# Sequence changes in a nanobody against a Pediococcus cold-shock domain protein

The target is a cold-shock DNA-binding domain protein from Pediococcus.

Target sequence: MGNLETGTVTSFDKTKGYGFIELDNGEKAFVHYSAVQSDDFKTLDENEVVQLMVAEGPKGLVAVKVFRKGEQD

Starting nanobody (VHH), numbered sequentially along the chain: QVQLQESGGGLVQAGGSLRLSCAASGSSFSSNDYGWYRQAPGKEREFVAAILSGGVTYYADSVKGRFTISRDNAKNTVYLQMNSLKPEDTAVYYCAVRIPAEGGEIYWGQGTQVTVSS

Backbone model:
């Protein structure tokens, strides 16, 4: 497992399946639902606090794995 | 309180098709996320498909291209169309609902048996 960051979901559009997470350092990362590591549903709620791994993508930071409270894969 | 009732399971030959239904009781159907899971004897329950309240769908790799999840808000019903069935699809299929208004609480149906014979 790489470096885990903590962030807060600022938006998640369930029609398009993507949104944004603001890291504790103030940086914003794009998140697609496929990055959500869940045994149940791959979705996020606004204002949810999550752990995530990020990488630099073509358009900025991208969440590559997102772990909801109580979730680990 | 949401209750889920699955139907449509049964015995089918490999290569065949079935459509599962999940009737949901409750006034907030369109606001909830729905999914199908399955459990074969001696195995852990595994994810099959989900449809989010906004309409986004996603599938386990093992069923992509063969299964389609859908919802009918007028009937408060979620469907799983299963095509090109394989013996490996044999399992009890469970409907699940995630309720964002209840902090993401998840409820499960009782399951319906799908058996695919070779």
């Amino acid at each position: 497992m790489g470096n885990l960051e903590t962030g807060t979901v600022t938006s998640f559009d369930k029609t398009k399946g993507y949104g944004f997470i603001e890291l504790d350092n103030g940086e914003k990362a794009f998140v697609h639902y496929s990055a959500v590591q869940s045994d149940d549903f791959k979705t996020l709620d606004e204002n949810e606090v999550v752990q995530l791994m990020v990488a630099e993508g073509p358009k900025g930071l991208v969440a590559v794995k997102v772990f909801r409270k109580g979730e680990q894969d | 309180q949401v209750q889920l009732q699955e139907s449509g399971g049964g015995l089918v030959q490999a290569g065949g098709s079935l459509r599962l239904s999940c009737a949901a009781s409750g006034s907030s159907f369109s606001s909830n996320d729905y999914g199908w899971y399955r459990q074969a004897p001696g195995k852990e329950r595994e994810f099959v498909a989900a449809i989010l309240s906004g309409g986004v769908t996603y599938y386990a790799d093992s069923v992509k291209g063969r299964f389609t999840i859908s919802r009918d808000n007028a009937k408060n019903t979620v469907y799983l169309q299963m095509n090109s069935l394989k013996p490996e699809d044999t399992a009890v299929y469970y409907c699940a609902v995630r309720i964002p208004a209840e902090g993401g609480e998840i409820y499960w149906g009782q399951g319906t048996q799908v058996t695919v014979s070779s």

All structures and binding effects described here are computational predictions, and none comes from experiment.

Variant 1. I106A shortens a branched hydrophobic side chain in the binder's CDR3 to a methyl group. The starting sequence, which serves as the parent sequence, has no reliable placement on the target, so I106 has no known partners. The change is predicted to be harmful and is not kept. The variant also lacks a reliable placement. Loss of nonpolar surface is a possible cause, but no contacts confirm it.

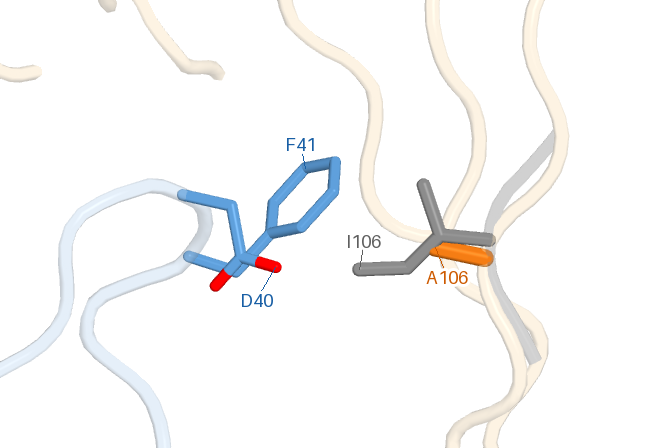
I106A is shown near target D40 and F41, with the old side chain in gray, the new one in orange and target residues in blue. Each close-up shows one of several predicted models, with close polar atoms joined by dashes; the text follows the consensus of the predictions, so the two can differ.

Variant 2. G35Y/Y58F adds an aromatic ring at the end of CDR1 and removes a hydroxyl from CDR2. Neither original residue has an assignable contact. Computed binding goes down, and both changes are dropped. The complex remains poorly defined, so crowding at position 35 and lost hydrogen bonding at position 58 are only conjectures.

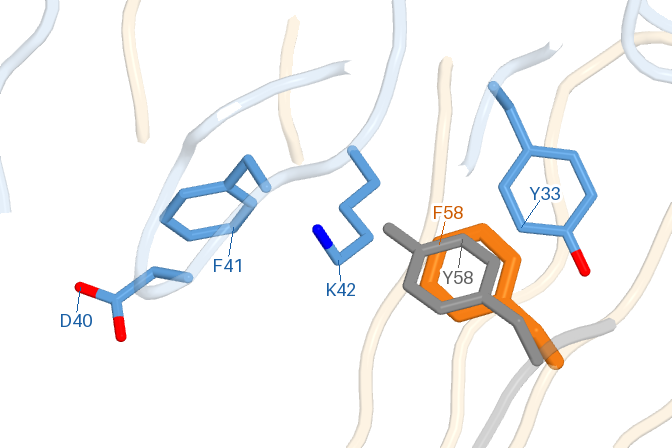
Y58F is shown with target Y33, D40, F41 and K42.

Variant 3. Y34A/V56T removes a ring from CDR1 and gives a CDR2 valine a polar replacement of similar shape. What Y34 and V56 touch in the parent sequence is unknown. The pair is predicted to be harmless but brings no clear gain, and it is not adopted. With the binding mode still unsettled, the result could reflect either two minor effects or two that cancel.

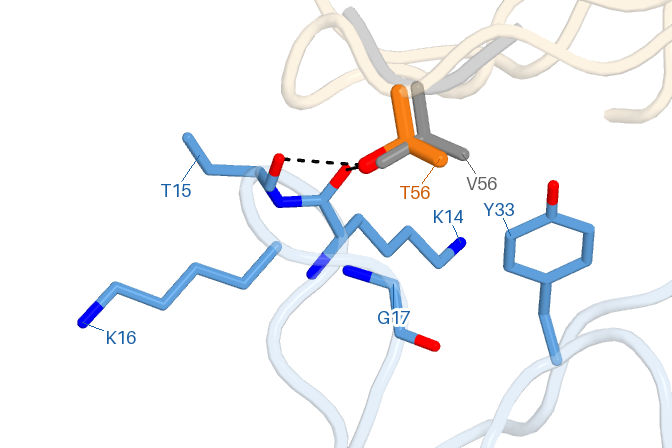
V56T is shown with target K14, T15, K16, G17 and Y33.

Variant 4. R98F replaces a flexible, positively charged CDR3 residue, whose partners are undetermined, with a rigid nonpolar ring. The variant is expected to be a weaker binder, so R98 stays. No dependable complex emerges. Because this change is made alone, it suggests that the charge or reach of arginine offers something that phenylalanine does not.

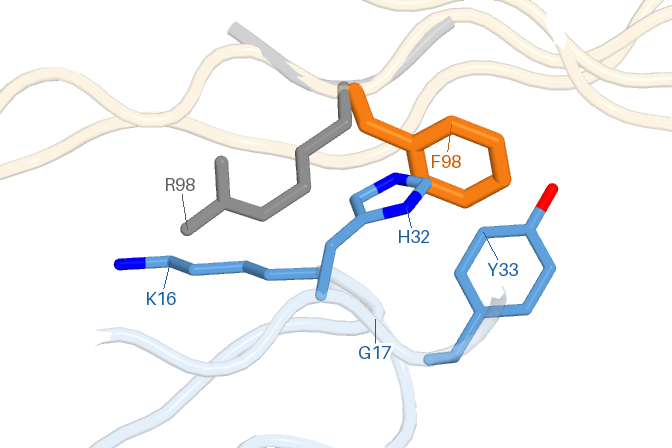
R98F is shown near target K16, G17, H32 and Y33, with the old binder superimposed on the new pose.

Variant 5. L52Y/I106H exchanges aliphatic residues in CDR2 and CDR3 for more polar rings. Neither L52 nor I106 has established contacts. Computed binding goes down, and the parent sequence is retained. The variant has no trustworthy orientation to explain this. The result agrees with variant 1 in favoring isoleucine at position 106, although L52Y could equally be responsible.

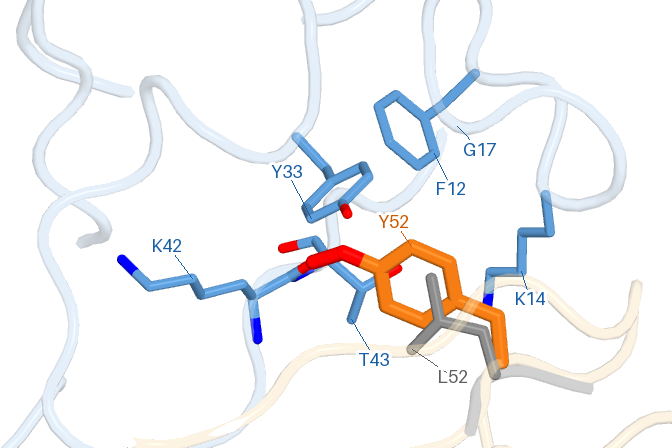
L52Y is shown with target F12, K14, G17, Y33, K42 and T43.

Variant 6. L52Q/R98H puts an amide in place of the CDR2 leucine and a shorter, mostly neutral ring in place of the CDR3 arginine. The partners of both old residues are unresolved. This combination is predicted to be harmful and is discarded. Its placement is also uncertain. Reduced hydrophobicity at position 52 and loss of charge at position 98 are both plausible causes.

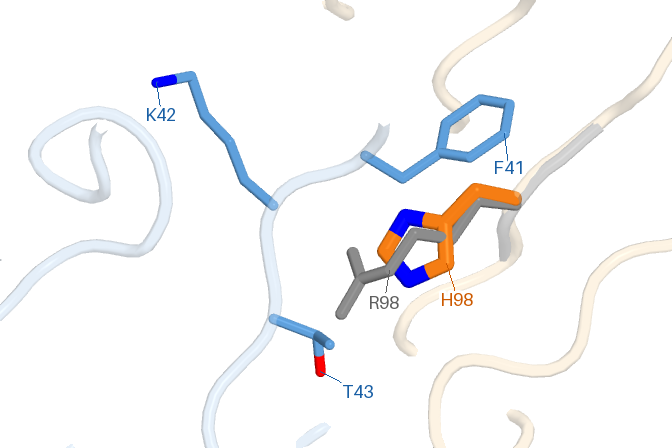
R98H is shown near target F41, K42 and T43, with the old binder overlaid on the new pose.

Variant 7. S53E/G54Q enlarges two small neighboring residues in CDR2 and adds a negative charge. No contacts can be attributed to S53 or G54. A weaker binder is expected, and neither change is carried forward. The model again gives no firm interface. Glycine allows backbone turns that other residues adopt less easily, so G54Q may strain the loop, but its effect is not isolated.

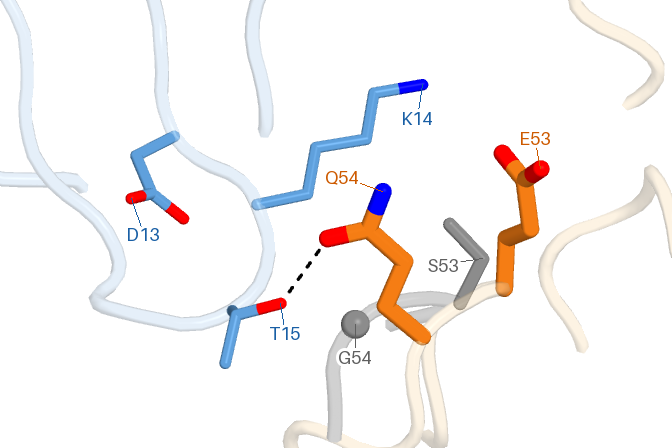
S53E and G54Q are shown with target D13, K14 and T15.

Variant 8. S53G removes the side chain of the same CDR2 serine, which has no defined partner. Computed binding is essentially unchanged, and the parent sequence keeps S53. The variant is no more firmly placed on the target. The serine hydroxyl appears to contribute little in this background.

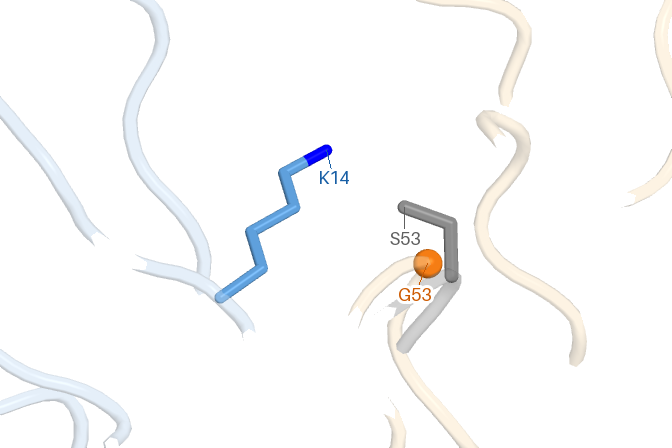
S53G is shown beside target K14.

Variant 9. D33K/G35W reverses a charge in CDR1 and replaces the nearby glycine with the largest aromatic residue. Contacts for D33 and G35 are unavailable. The changes are predicted to be harmful and are rejected. No credible interface shows whether the charge, the bulk or both are at fault.

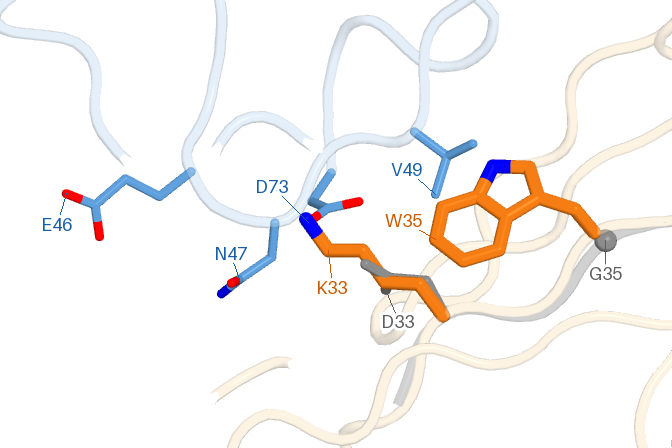
D33K and G35W are shown near target E46, N47, V49 and D73, with the old binder superimposed on the new pose.

Variant 10. G35W/R98Y places large rings in both CDR1 and CDR3, at positions with no known partners in the parent sequence. Computed binding goes down, so G35 and R98 remain. The docking is still uncertain. Every variant with a ring at position 35 has scored below its parent, which may indicate limited space, but each also carries a second change.

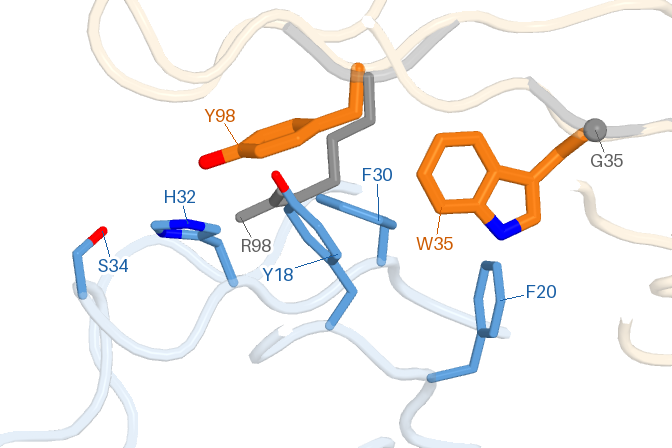
G35W and R98Y are shown near target Y18, F20, F30, H32 and S34, with the old binder overlaid on the new pose.

Variant 11. Y58W/R98W introduces tryptophan into CDR2 and CDR3, replacing a tyrosine and an arginine whose contacts are undefined. The variant is expected to be a weaker binder and is set aside. It has no reliable binding mode. Phenylalanine, histidine, tyrosine and tryptophan at position 98 have now all accompanied a predicted loss, consistent with a preference for arginine, although only R98F was tested alone.

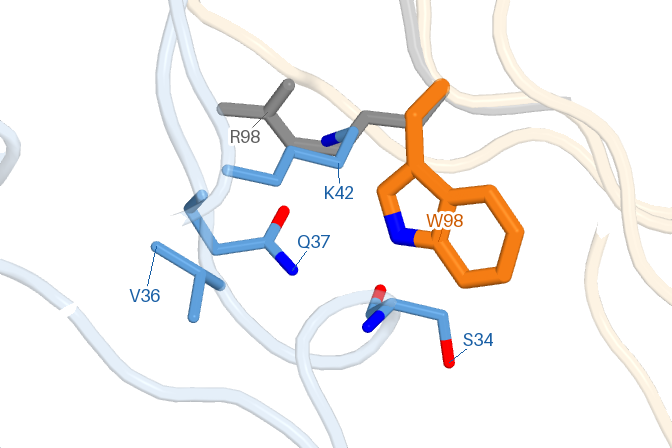
R98W is shown near target S34, V36, Q37 and K42, with the old binder superimposed on the new pose.

Variant 12. S28N/Y58Q introduces amide side chains into CDR1 and CDR2. Neither S28 nor Y58 has an identifiable partner beforehand. The pair is predicted to be helpful, and this variant becomes the parent sequence. The model now settles on a defined interface. Binder Q58 rests against Y33, in a target helix, and against target loop residue K42, and it forms a hydrogen bond with the K42 backbone. N28 makes no consistent contact. Glutamine plausibly suits this site by combining some packing surface with a polar tip, but the gain cannot be assigned to either change alone.

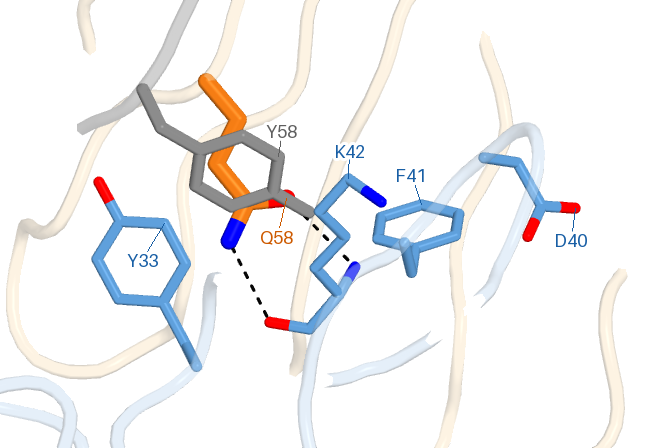
Y58Q is shown with target Y33, D40, F41 and K42.

Variant 13. G54T adds a branched side chain to the CDR2 glycine, which only grazes target K14 and T15 in the new parent sequence. Computed binding goes down, and G54 is retained. The defined binding mode is lost as well. Together with variant 7, this suggests that the loop needs the flexibility or small size of glycine to approach the target, even though its direct contact is slight.

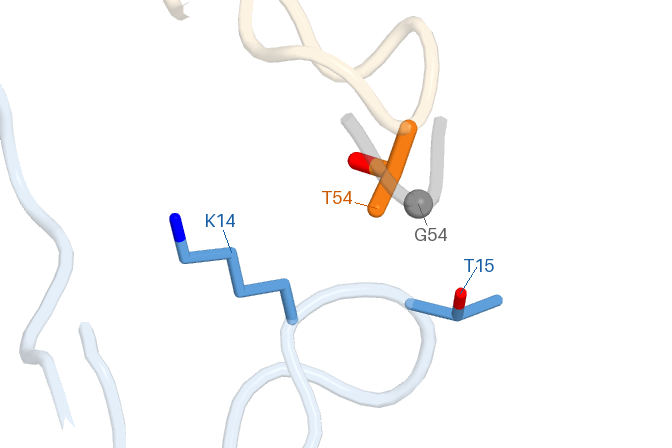
G54T is shown with target K14 and T15.

Variant 14. V56F enlarges a hydrophobic CDR2 residue that lies against target Y33. The variant is expected to be a much stronger binder and becomes the parent sequence. F56 keeps the Y33 contact and also packs against target T15, K16 and G17. The backbones of binder F56 and G55 now hydrogen-bond to the backbone of target K14, and binder G54 gains a backbone hydrogen bond to T15. The ring probably covers a surface that neither valine nor the similarly sized threonine of variant 3 can span, seating CDR2 against the target loop. The large predicted gain comes despite a new, potentially repulsive approach of binder D33 to target D45.

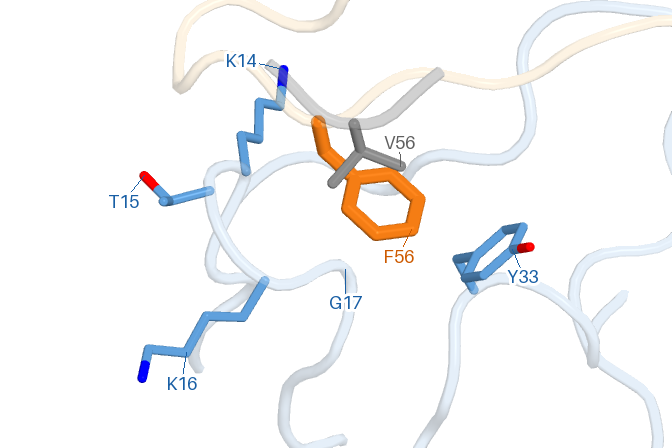
V56F is shown with target K14, T15, K16, G17 and Y33.

Variant 15. T57A/Q58Y trims one CDR2 residue and restores the original tyrosine at the next. T57 has no persistent target contact, while Q58 packs against target Y33 and K42 and hydrogen-bonds to the K42 backbone. Computed binding goes up, and both changes enter the parent sequence. A57 likewise has no steady partner, and Y58 makes the same contacts as glutamine. Elsewhere, binder A96 gains packing with target F41 and binder I106 with target D40. Framework Y37 shifts its hydrogen bond to the backbone of D40 and loses contact with F41, while framework F47 leaves D40. Tyrosine may offer a broader, more rigid surface once F56 is present, or A57 may adjust the loop. The contacts do not distinguish these explanations or account for the opposite exchange at position 58 in variant 12.

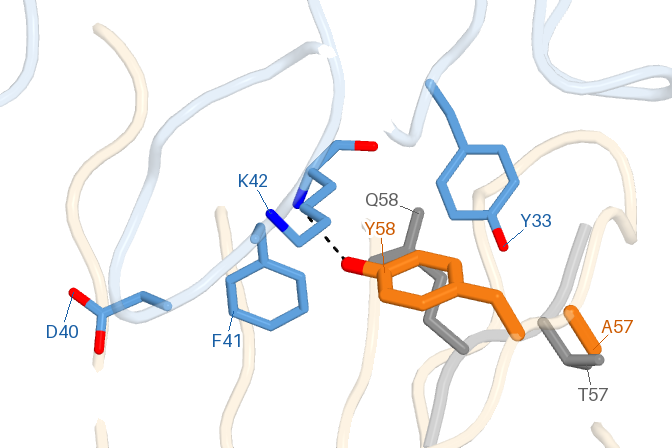
T57A and Q58Y are shown with target Y33, D40, F41 and K42.

Variant 16. F56H/Y58I replaces both CDR2 rings that touch target Y33. F56 also covers target T15 through G17, and Y58 packs against and hydrogen-bonds to K42. The pair is predicted to be very harmful and is not kept. H56 retains its backbone bond to K14 and most of the packing, but loses K16. I58 touches target F41 and K42, giving up Y33 and the hydrogen bond. Binder G55 loses its backbone bond to K14, and A96 separates from F41. In the framework, Y37 returns to its earlier bond with D40, and F47 touches D40 again. A smaller, more polar ring at position 56 and a side chain unable to hydrogen-bond at position 58 probably loosen CDR2, although their shares of the loss are unknown.

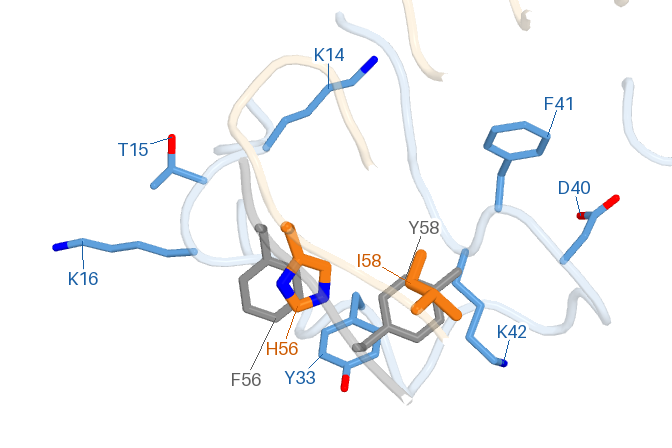
F56H and Y58I are shown with target K14, T15, K16, Y33, D40, F41 and K42.

The best design overall is variant 15, which differs from the starting sequence by S28N/V56F/T57A. It has a confidently modelled interface and is expected to be a much stronger binder than the starting nanobody.

Final sequence: QVQLQESGGGLVQAGGSLRLSCAASGSNFSSNDYGWYRQAPGKEREFVAAILSGGFAYYADSVKGRFTISRDNAKNTVYLQMNSLKPEDTAVYYCAVRIPAEGGEIYWGQGTQVTVSS

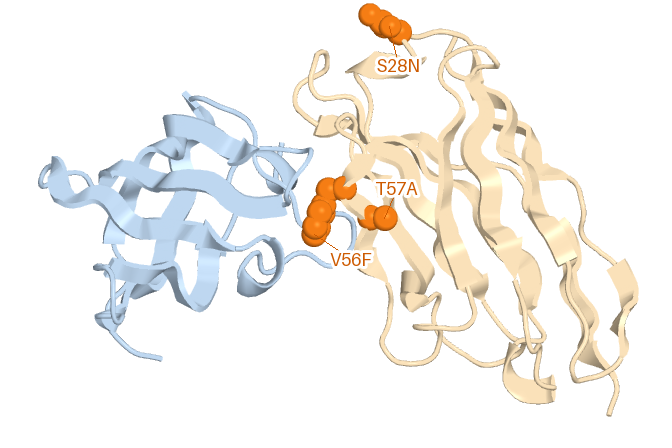
The whole final complex is shown with the target in pale blue, the binder in pale orange and the side chains that differ from the start as orange spheres.

The predictions favor a binder whose CDR2 lies against target K14 through G17 and Y33. The clearest preference is for a large nonpolar ring at binder position 56, where phenylalanine spans this surface. Glycines at positions 54 and 55 supply backbone hydrogen bonds, and L52 packs against target K14 and T43. Position 58 appears to suit a side chain that can both contact target Y33 and hydrogen-bond to the K42 backbone, with tyrosine present in the best design and glutamine also compatible.

A second patch centers on target F41, which is contacted by binder D33, A50, A96, R98 and I106, while binder Y37 and I106 engage the adjacent D40. Binder D33 forms a salt bridge with target K14, and binder R98 forms one with target D45, although R98 also lies near the like charges of target K14 and R68. These modelled contacts offer a possible explanation for the earlier losses and favor an acid at position 33, arginine at position 98 and a substantial aliphatic side chain at position 106.

The predictions argue against adding bulk at position 54, placing a ring at position 98 or shortening I106. On the less direct evidence of paired changes, they also disfavor rings at position 35, more polar residues at position 52, charge reversal at position 33, and replacing F56 and Y58 together with histidine and isoleucine.